The surface of GrpE that the binder covers is mostly helical: a greasy strip of alanine, leucine and valine, bordered by polar and charged side chains and closed at one end by a short loop. The target is GrpE from Actinomycetes, a nucleotide exchange factor that works with the chaperone DnaK. No binding measurements stand behind this text; structures and outcomes alike are computed.

Target sequence: MQSEPTGVHQDPEQAGPDRSPEDRVEVALPDRDAVATLEDRLRRALDNLRKRYARELERQRAAEANRVAAAWLLVLDNLDLALDHADADPSTIIEGVRTVRDQALAVLASLGFSRHDEVGVPFDPTRHEVVTVVDDSEAEPGTVVRVLRPGYGTAERQLRPGAVTVAGRRG

Starting binder sequence: MKEFAKKYPDLEKFVERQDKIIEKLEKGEDPDEVFKEIVKAYDEAYKIIKKSGNSNEMFFFALYGAITAMKYSEIVLNR

On the target, the greasy strip includes Ala70, Ala71, Leu74, Val75, Leu81 and Ala82. Arg67, Asn78, Gln103 and Ser110 supply polar contacts, and the loop contributes His85, Asp87, Ala88 and Asp89. The binder, a 79-residue minibinder, meets this surface mainly with its third and fourth helices. Each candidate below is compared with the running best at that point, which at first is the starting design.

## Phe35Tyr

The change Phe35Tyr, on the binder's third helix, is predicted to be damaging, and the running best stays. Phe35 rests against target Ala70, Ala71 and Leu74. Tyr35 keeps Ala70 and Leu74 and gains a hydrogen bond to the backbone of Ala70, but loses Ala71. Elsewhere, binder Phe4 loses Thr92 and Asn56 loses its packing on Asp89, while Ala69 gains Val75. A likely reason is that the added hydroxyl suits this greasy patch poorly, even with a hydrogen bond.

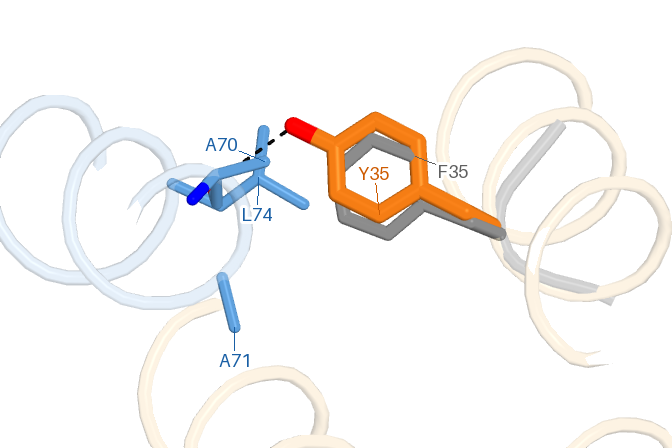
Phe35Tyr beside target Ala70, Ala71 and Leu74, with the old side chain in gray, the new one in orange and the target's residues in blue. Only one of the repeated predictions is pictured each time, with dashes for its possible hydrogen bonds; the description keeps to bonds found in a majority of the models.

## Phe35Glu

With Phe35Glu, the modelled interface deteriorates, so the starting design remains the running best. The aromatic ring that sat on target Ala70, Ala71 and Leu74 gives way to a charged side chain, and the model no longer settles on a pose whose contacts can be trusted. The probable cause is a negative charge placed among greasy residues that offer it no partner.

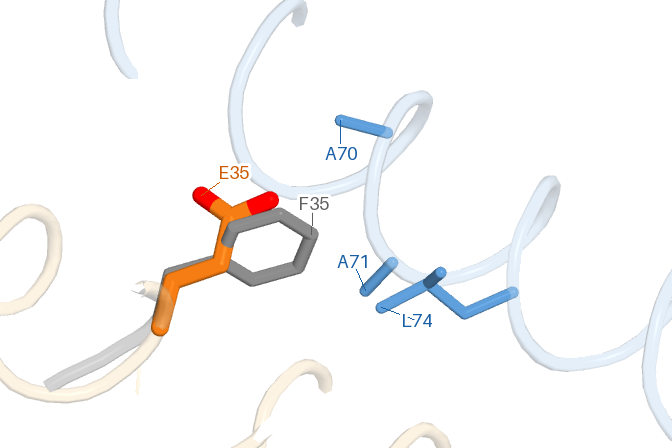
Phe35Glu beside target Ala70, Ala71 and Leu74.

## Ser73Phe/Leu77Trp

The paired change Ser73Phe/Leu77Trp scores far below the running best and is not carried forward. On the binder's fourth helix, Ser73 hydrogen-bonds to target Trp72, and Leu77 lies against Val68 and Leu111. No dependable contacts can be read for the replacements. Both are much larger than the originals, so crowding may be to blame, but the pair does not show which change matters more.

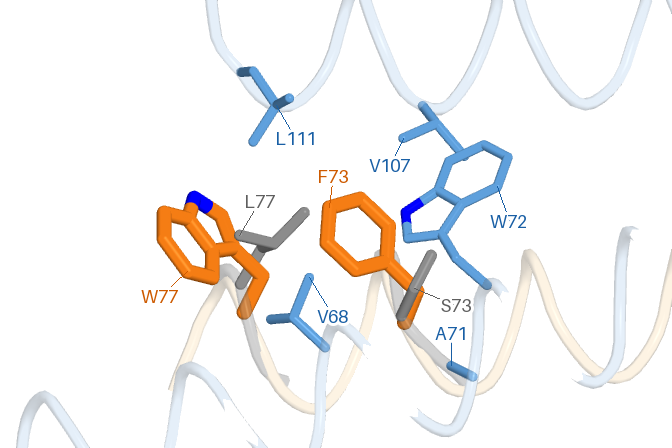
Ser73Phe/Leu77Trp beside target Val68, Ala71, Trp72, Val107 and Leu111.

## Asp32Phe/Glu74Gln

Asp32Phe/Glu74Gln is predicted to be strongly deleterious, and the running best is unchanged. Asp32 forms a salt bridge with target Arg67; Glu74 hydrogen-bonds to Gln103 and packs against Val107 and Ser110. The new complex is too uncertain to show what replaces these contacts. Each change removes a negative charge, and losing the one opposite Arg67 plausibly hurts, though the two effects cannot be separated here.

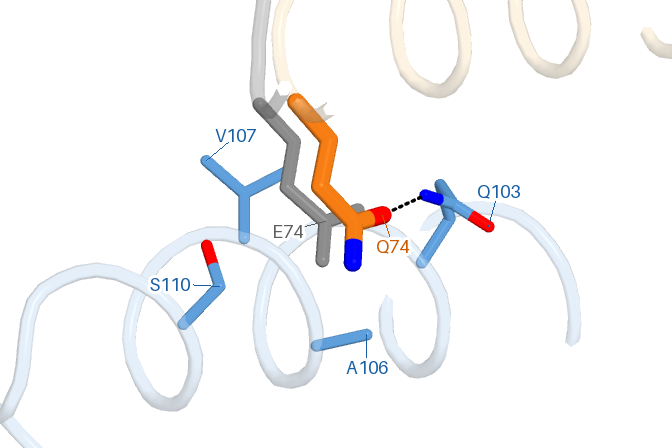
Glu74Gln beside target Gln103, Ala106, Val107 and Ser110.

## Phe59Ser/Ala62Leu

By the score, Phe59Ser/Ala62Leu is far inferior to the running best, which is kept. Phe59 covers target Ala82, Ala88, Thr92 and Ile93, while the small Ala62 fits against Leu81 and Ala82. After the changes, the model gives no reliable placement. Serine is too small and polar to replace the phenylalanine's greasy cover, which may explain part of the loss; the share due to Ala62Leu is unknown.

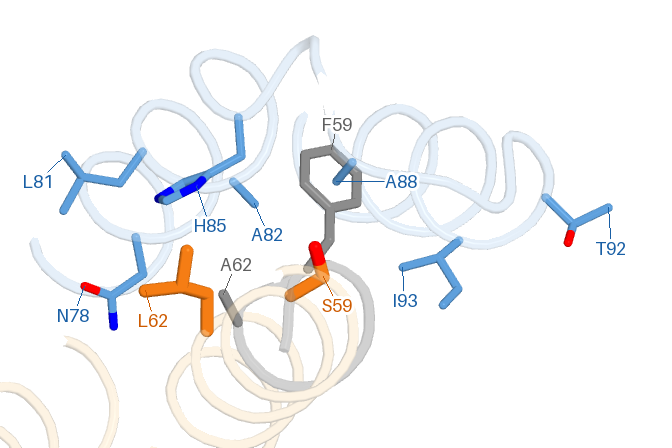
Phe59Ser/Ala62Leu beside target Asn78, Leu81, Ala82, His85, Ala88, Thr92 and Ile93.

## Ala62Arg/Gly65Ala

Ala62Arg/Gly65Ala is predicted to be neutral, and the running best stays in place. Arg62 still touches target Leu81 and Ala82 and adds a hydrogen bond to the backbone of Leu81. Residue 65 sits only at the edge of contact with Asn78, before and after. Binder Val76 gains Val68, but Tyr46 and Met58 both lose Leu81, and Asn56 loses its packing on Asp89. Arginine's long, flexible chain probably lets it fit where the alanine was, with the new hydrogen bond offsetting some losses.

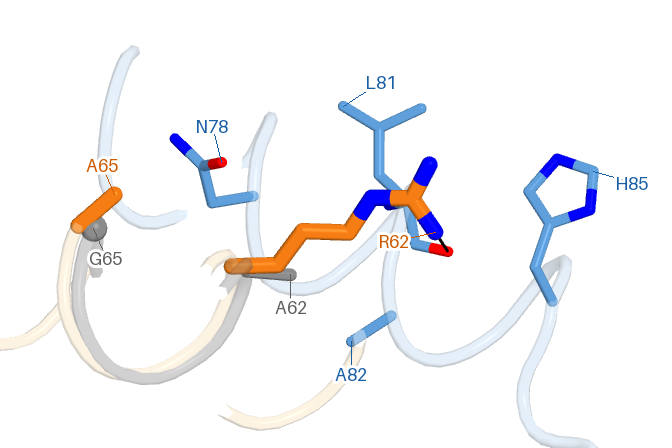
Ala62Arg/Gly65Ala beside target Asn78, Leu81, Ala82 and His85.

## Pro31Asp/Leu77Gly

The double change Pro31Asp/Leu77Gly is predicted to be tolerated; scoring level with the running best, it does not replace it. Asp31 now packs against target Arg67, which Pro31 only grazed. Gly77 gives up Leu111 and keeps no more than a marginal contact with Val68. Among the neighbors, Asp32 gains packing on Arg67, Phe60 gains Gly96 and Ala69 gains Val75, whereas Asn78 loses its packing on Ser110. An added negative charge near Arg67 may compensate for the lost leucine, but only the combined result is known.

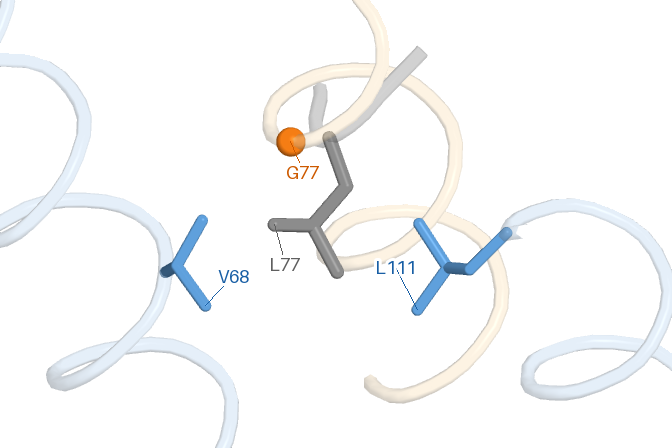
Leu77Gly beside target Val68 and Leu111.

## Phe35Ala/Ala62Leu

Phe35Ala/Ala62Leu leaves the modelled interface much deteriorated, and the running best holds. Phe35 had covered target Ala70, Ala71 and Leu74, and Ala62 had lain against Leu81 and Ala82; neither replacement has a trustworthy set of contacts. Alanine is too small to fill the space of a phenylalanine, a plausible contributor, but Ala62Leu is present too and the blame cannot be divided.

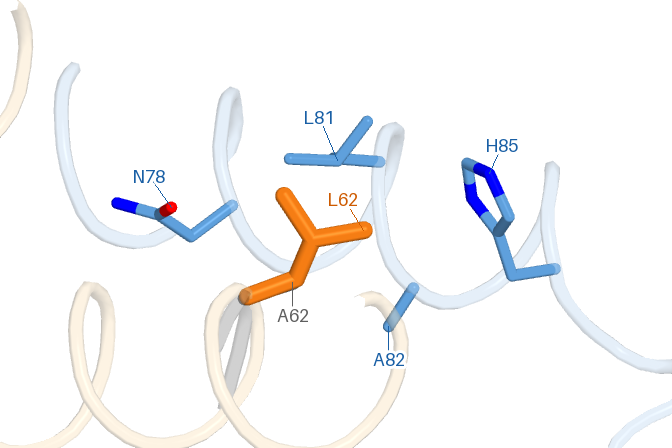
Ala62Leu, laid onto the earlier design's pose, beside target Asn78, Leu81, Ala82 and His85.

## Phe61Ile/Ser73Asn

Phe61Ile/Ser73Asn is predicted to be severely damaging, so nothing is carried forward. Phe61 packs on target Leu81, and Ser73 hydrogen-bonds to Trp72. The model finds no firm arrangement for the new pair. Isoleucine stays greasy but lacks the aromatic ring, and asparagine stays polar but is bulkier than serine; either difference could matter, and the contacts do not decide between them.

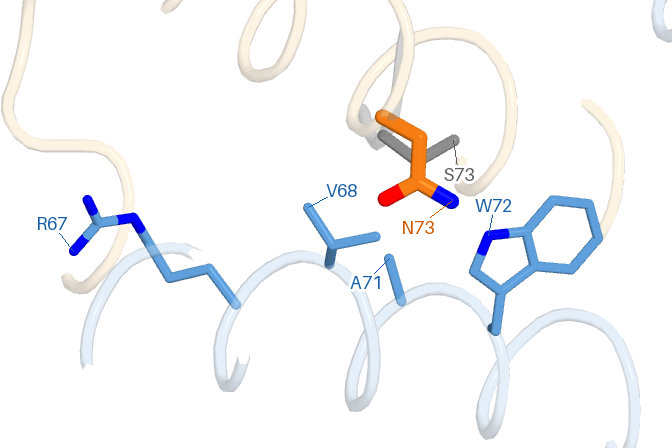
Ser73Asn beside target Arg67, Val68, Ala71 and Trp72.

## Asp32Asn/Val76Ala

Asp32Asn/Val76Ala scores far below the running best, which remains the starting design. Both original residues meet target Arg67: Asp32 through a salt bridge, Val76 by packing. Contacts for the new residues cannot be read with confidence. Asparagine is close to aspartate in size but uncharged, so the lost charge is a reasonable suspect, with the smaller side chain at position 76 as a possible second cause.

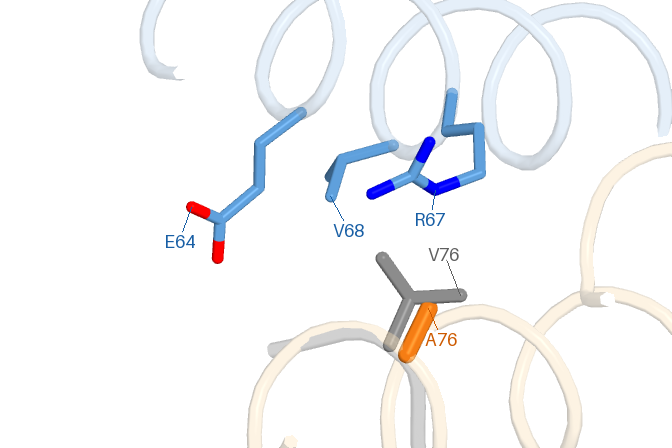
Val76Ala beside target Glu64, Arg67 and Val68.

## Asp32Tyr

Made alone, Asp32Tyr is predicted to be highly deleterious, and the running best is retained. The salt bridge from Asp32 to target Arg67 cannot form with tyrosine, and the modelled complex becomes too unsettled to interpret. Loss of the negative charge is the likeliest reason, although tyrosine is also much larger than aspartate.

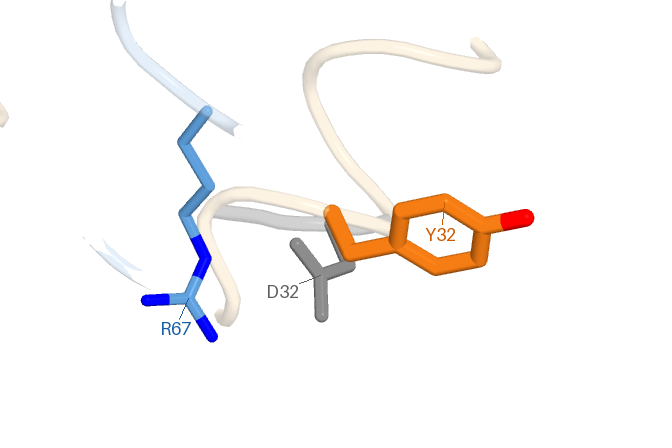
Asp32Tyr, laid onto the earlier design's pose, beside target Arg67.

## Phe60Gly

Phe60Gly is predicted to be advantageous and becomes the new running best. Neither Phe60 nor Gly60 holds a steady contact with the target, and the one recorded difference is a loss: binder Leu63 no longer packs on Ala82. The contacts therefore do not explain the gain. They suggest only that the large aromatic ring was not needed for binding at this position.

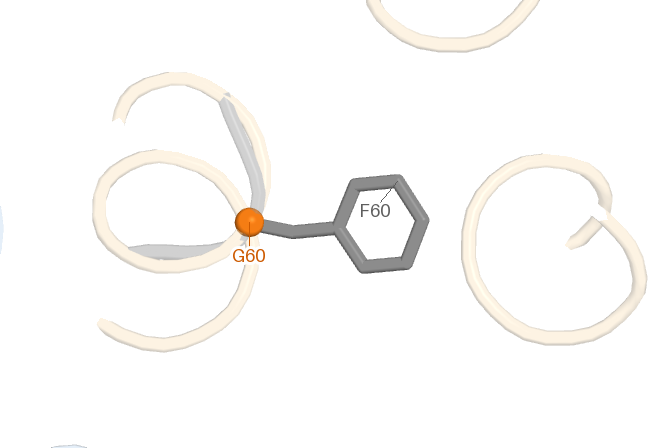
Phe60Gly on the binder's fourth helix, with no target residue close enough to be drawn.

## Ala62Phe

The single change Ala62Phe is far inferior by the score, and the design with Gly60 remains the running best. Ala62 packs against target Leu81 and Ala82; with phenylalanine there, the model offers no convincing pose. The bulky, rigid ring is probably too large for the space that alanine occupies.

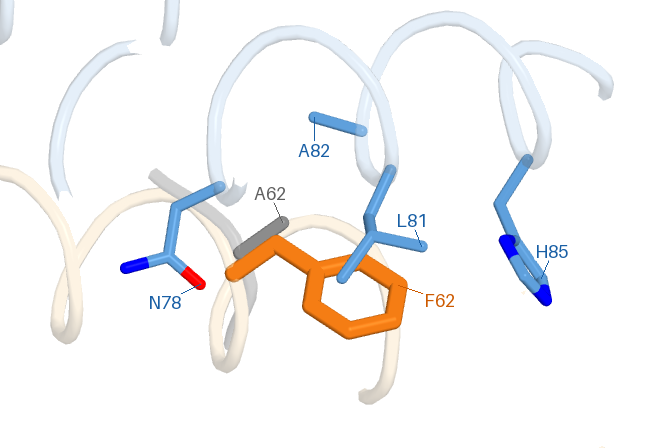
Ala62Phe beside target Asn78, Leu81, Ala82 and His85.

## Glu26Lys/Ile67Val

With Glu26Lys/Ile67Val, the modelled interface improves, and both changes enter the running best. Residue 26 has no steady target contact as either glutamate or lysine. At position 67, isoleucine packs on target Thr99 and Gln103, whereas valine packs on Val100 and Gln103. Binder Leu63 regains Ala82, while Glu74 loses a hydrogen bond to Ser110. The slightly smaller valine evidently still suits this greasy spot, but the contacts do not show which change brings the benefit.

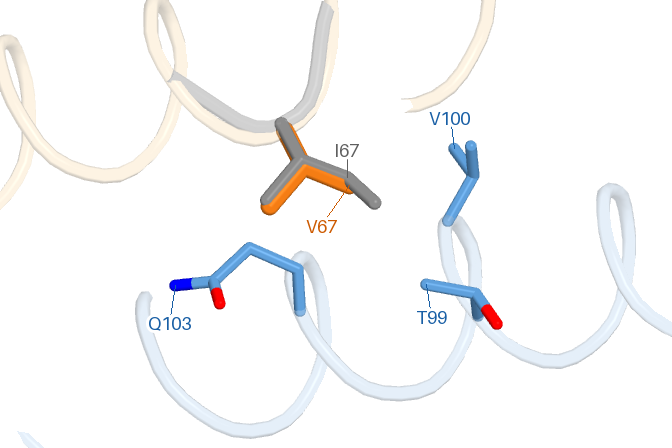
Ile67Val beside target Thr99, Val100 and Gln103.

## Tyr42Glu/Ala69Gly

Tyr42Glu/Ala69Gly is superior to the running best by the score and takes its place. Glu42 keeps the hydrogen bond to target Asn78 but not tyrosine's packing on it. Gly69 exchanges packing on Leu74 for marginal contact with Ala71, Leu74 and Val75. Elsewhere, Pro31 gains Arg67 and Ala66 gains Leu79, while Glu74 loses its hydrogen bond to Gln103. The polar bond to Asn78 may be the part of Tyr42 worth keeping, though the gain belongs to the pair.

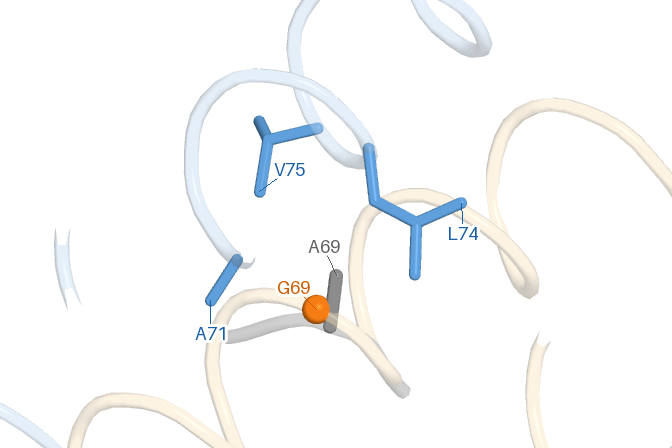
Ala69Gly beside target Ala71, Leu74 and Val75.

## Tyr72His

Tyr72His is predicted to be greatly damaging, and the running best stands. Tyr72 packs on target Arg67 and Ala71; His72 retains only Ala71. Several neighbors gain contacts: Asp32 packs on Arg67, Glu74 hydrogen-bonds to Gln103 and Asn78 packs on Ser110. These gains do not offset the change in the model, perhaps because histidine's smaller, more polar ring gives poorer cover.

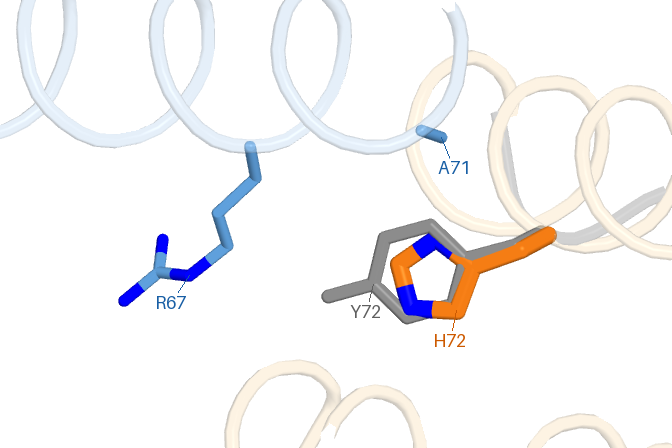
Tyr72His beside target Arg67 and Ala71.

## Glu42Gln/Val67Ile

Glu42Gln/Val67Ile scores level with the running best, so neither change is adopted. Gln42 keeps the hydrogen bond to target Asn78 and adds packing on Leu74. Ile67 keeps Gln103 and gains Thr99. Against this, binder Asn56 loses both its hydrogen bond and its packing on Thr92. Both replacements resemble the originals in size and shape, which probably explains the small net effect.

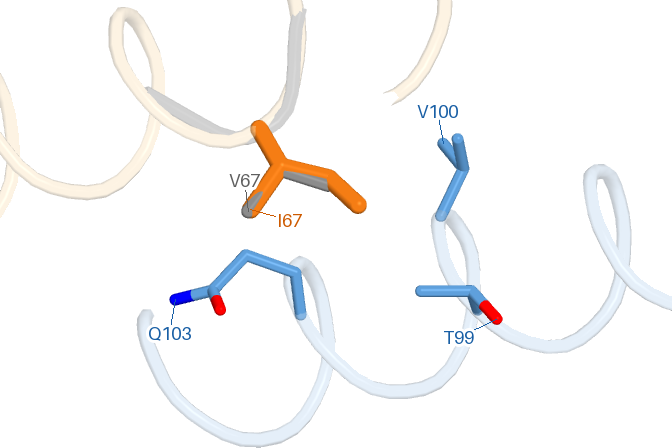
Val67Ile beside target Thr99, Val100 and Gln103.

## The final design

The overall best is the candidate that introduced Tyr42Glu/Ala69Gly. It carries Glu26Lys, Tyr42Glu, Phe60Gly, Ile67Val and Ala69Gly, and is predicted to be far superior to the starting design.

Final binder sequence: MKEFAKKYPDLEKFVERQDKIIEKLKKGEDPDEVFKEIVKAEDEAYKIIKKSGNSNEMFGFALYGAVTGMKYSEIVLNR

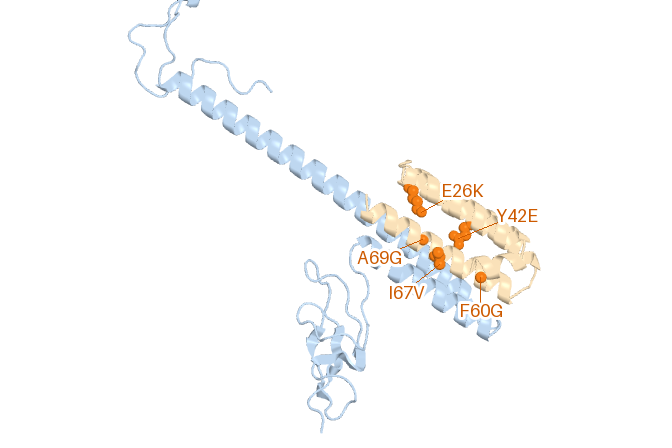
The whole final complex, with the target in pale blue, the binder in pale orange and the side chains that differ from the start as orange spheres.

## What this target wants from a binder

The predictions favor a negative charge opposite target Arg67. Asp32 supplies it, and every replacement tried there falls far, including tyrosine on its own. They also favor a plain greasy ring at position 35, over Ala70, Ala71 and Leu74: tyrosine and glutamate each score lower alone, and alanine fails in a pair. Tyr72, which covers Arg67 and Ala71, is poorly replaced by histidine.

Position 62, against Leu81 and Ala82, favors a small residue. Phenylalanine is strongly disfavored alone, and leucine appears in two failed pairs, yet arginine is tolerated alongside Gly65Ala. Position 42 suits a side chain that can hydrogen-bond to Asn78, and position 67 accepts valine or isoleucine.

Other lessons stay open because changes came together. Phe59, Phe61, Ser73, Glu74 and Val76 all make contacts worth keeping by default, but no single change isolates their value. Leu77 appears less strict, since glycine is tolerated there alongside Asp31. Finally, residues without steady target contact still deserve attention: Phe60Gly alone is predicted to help, for reasons the contacts do not reveal. What to avoid, on this evidence, is losing the charge at Arg67, putting polar or charged groups at position 35, and forcing a bulky ring into position 62.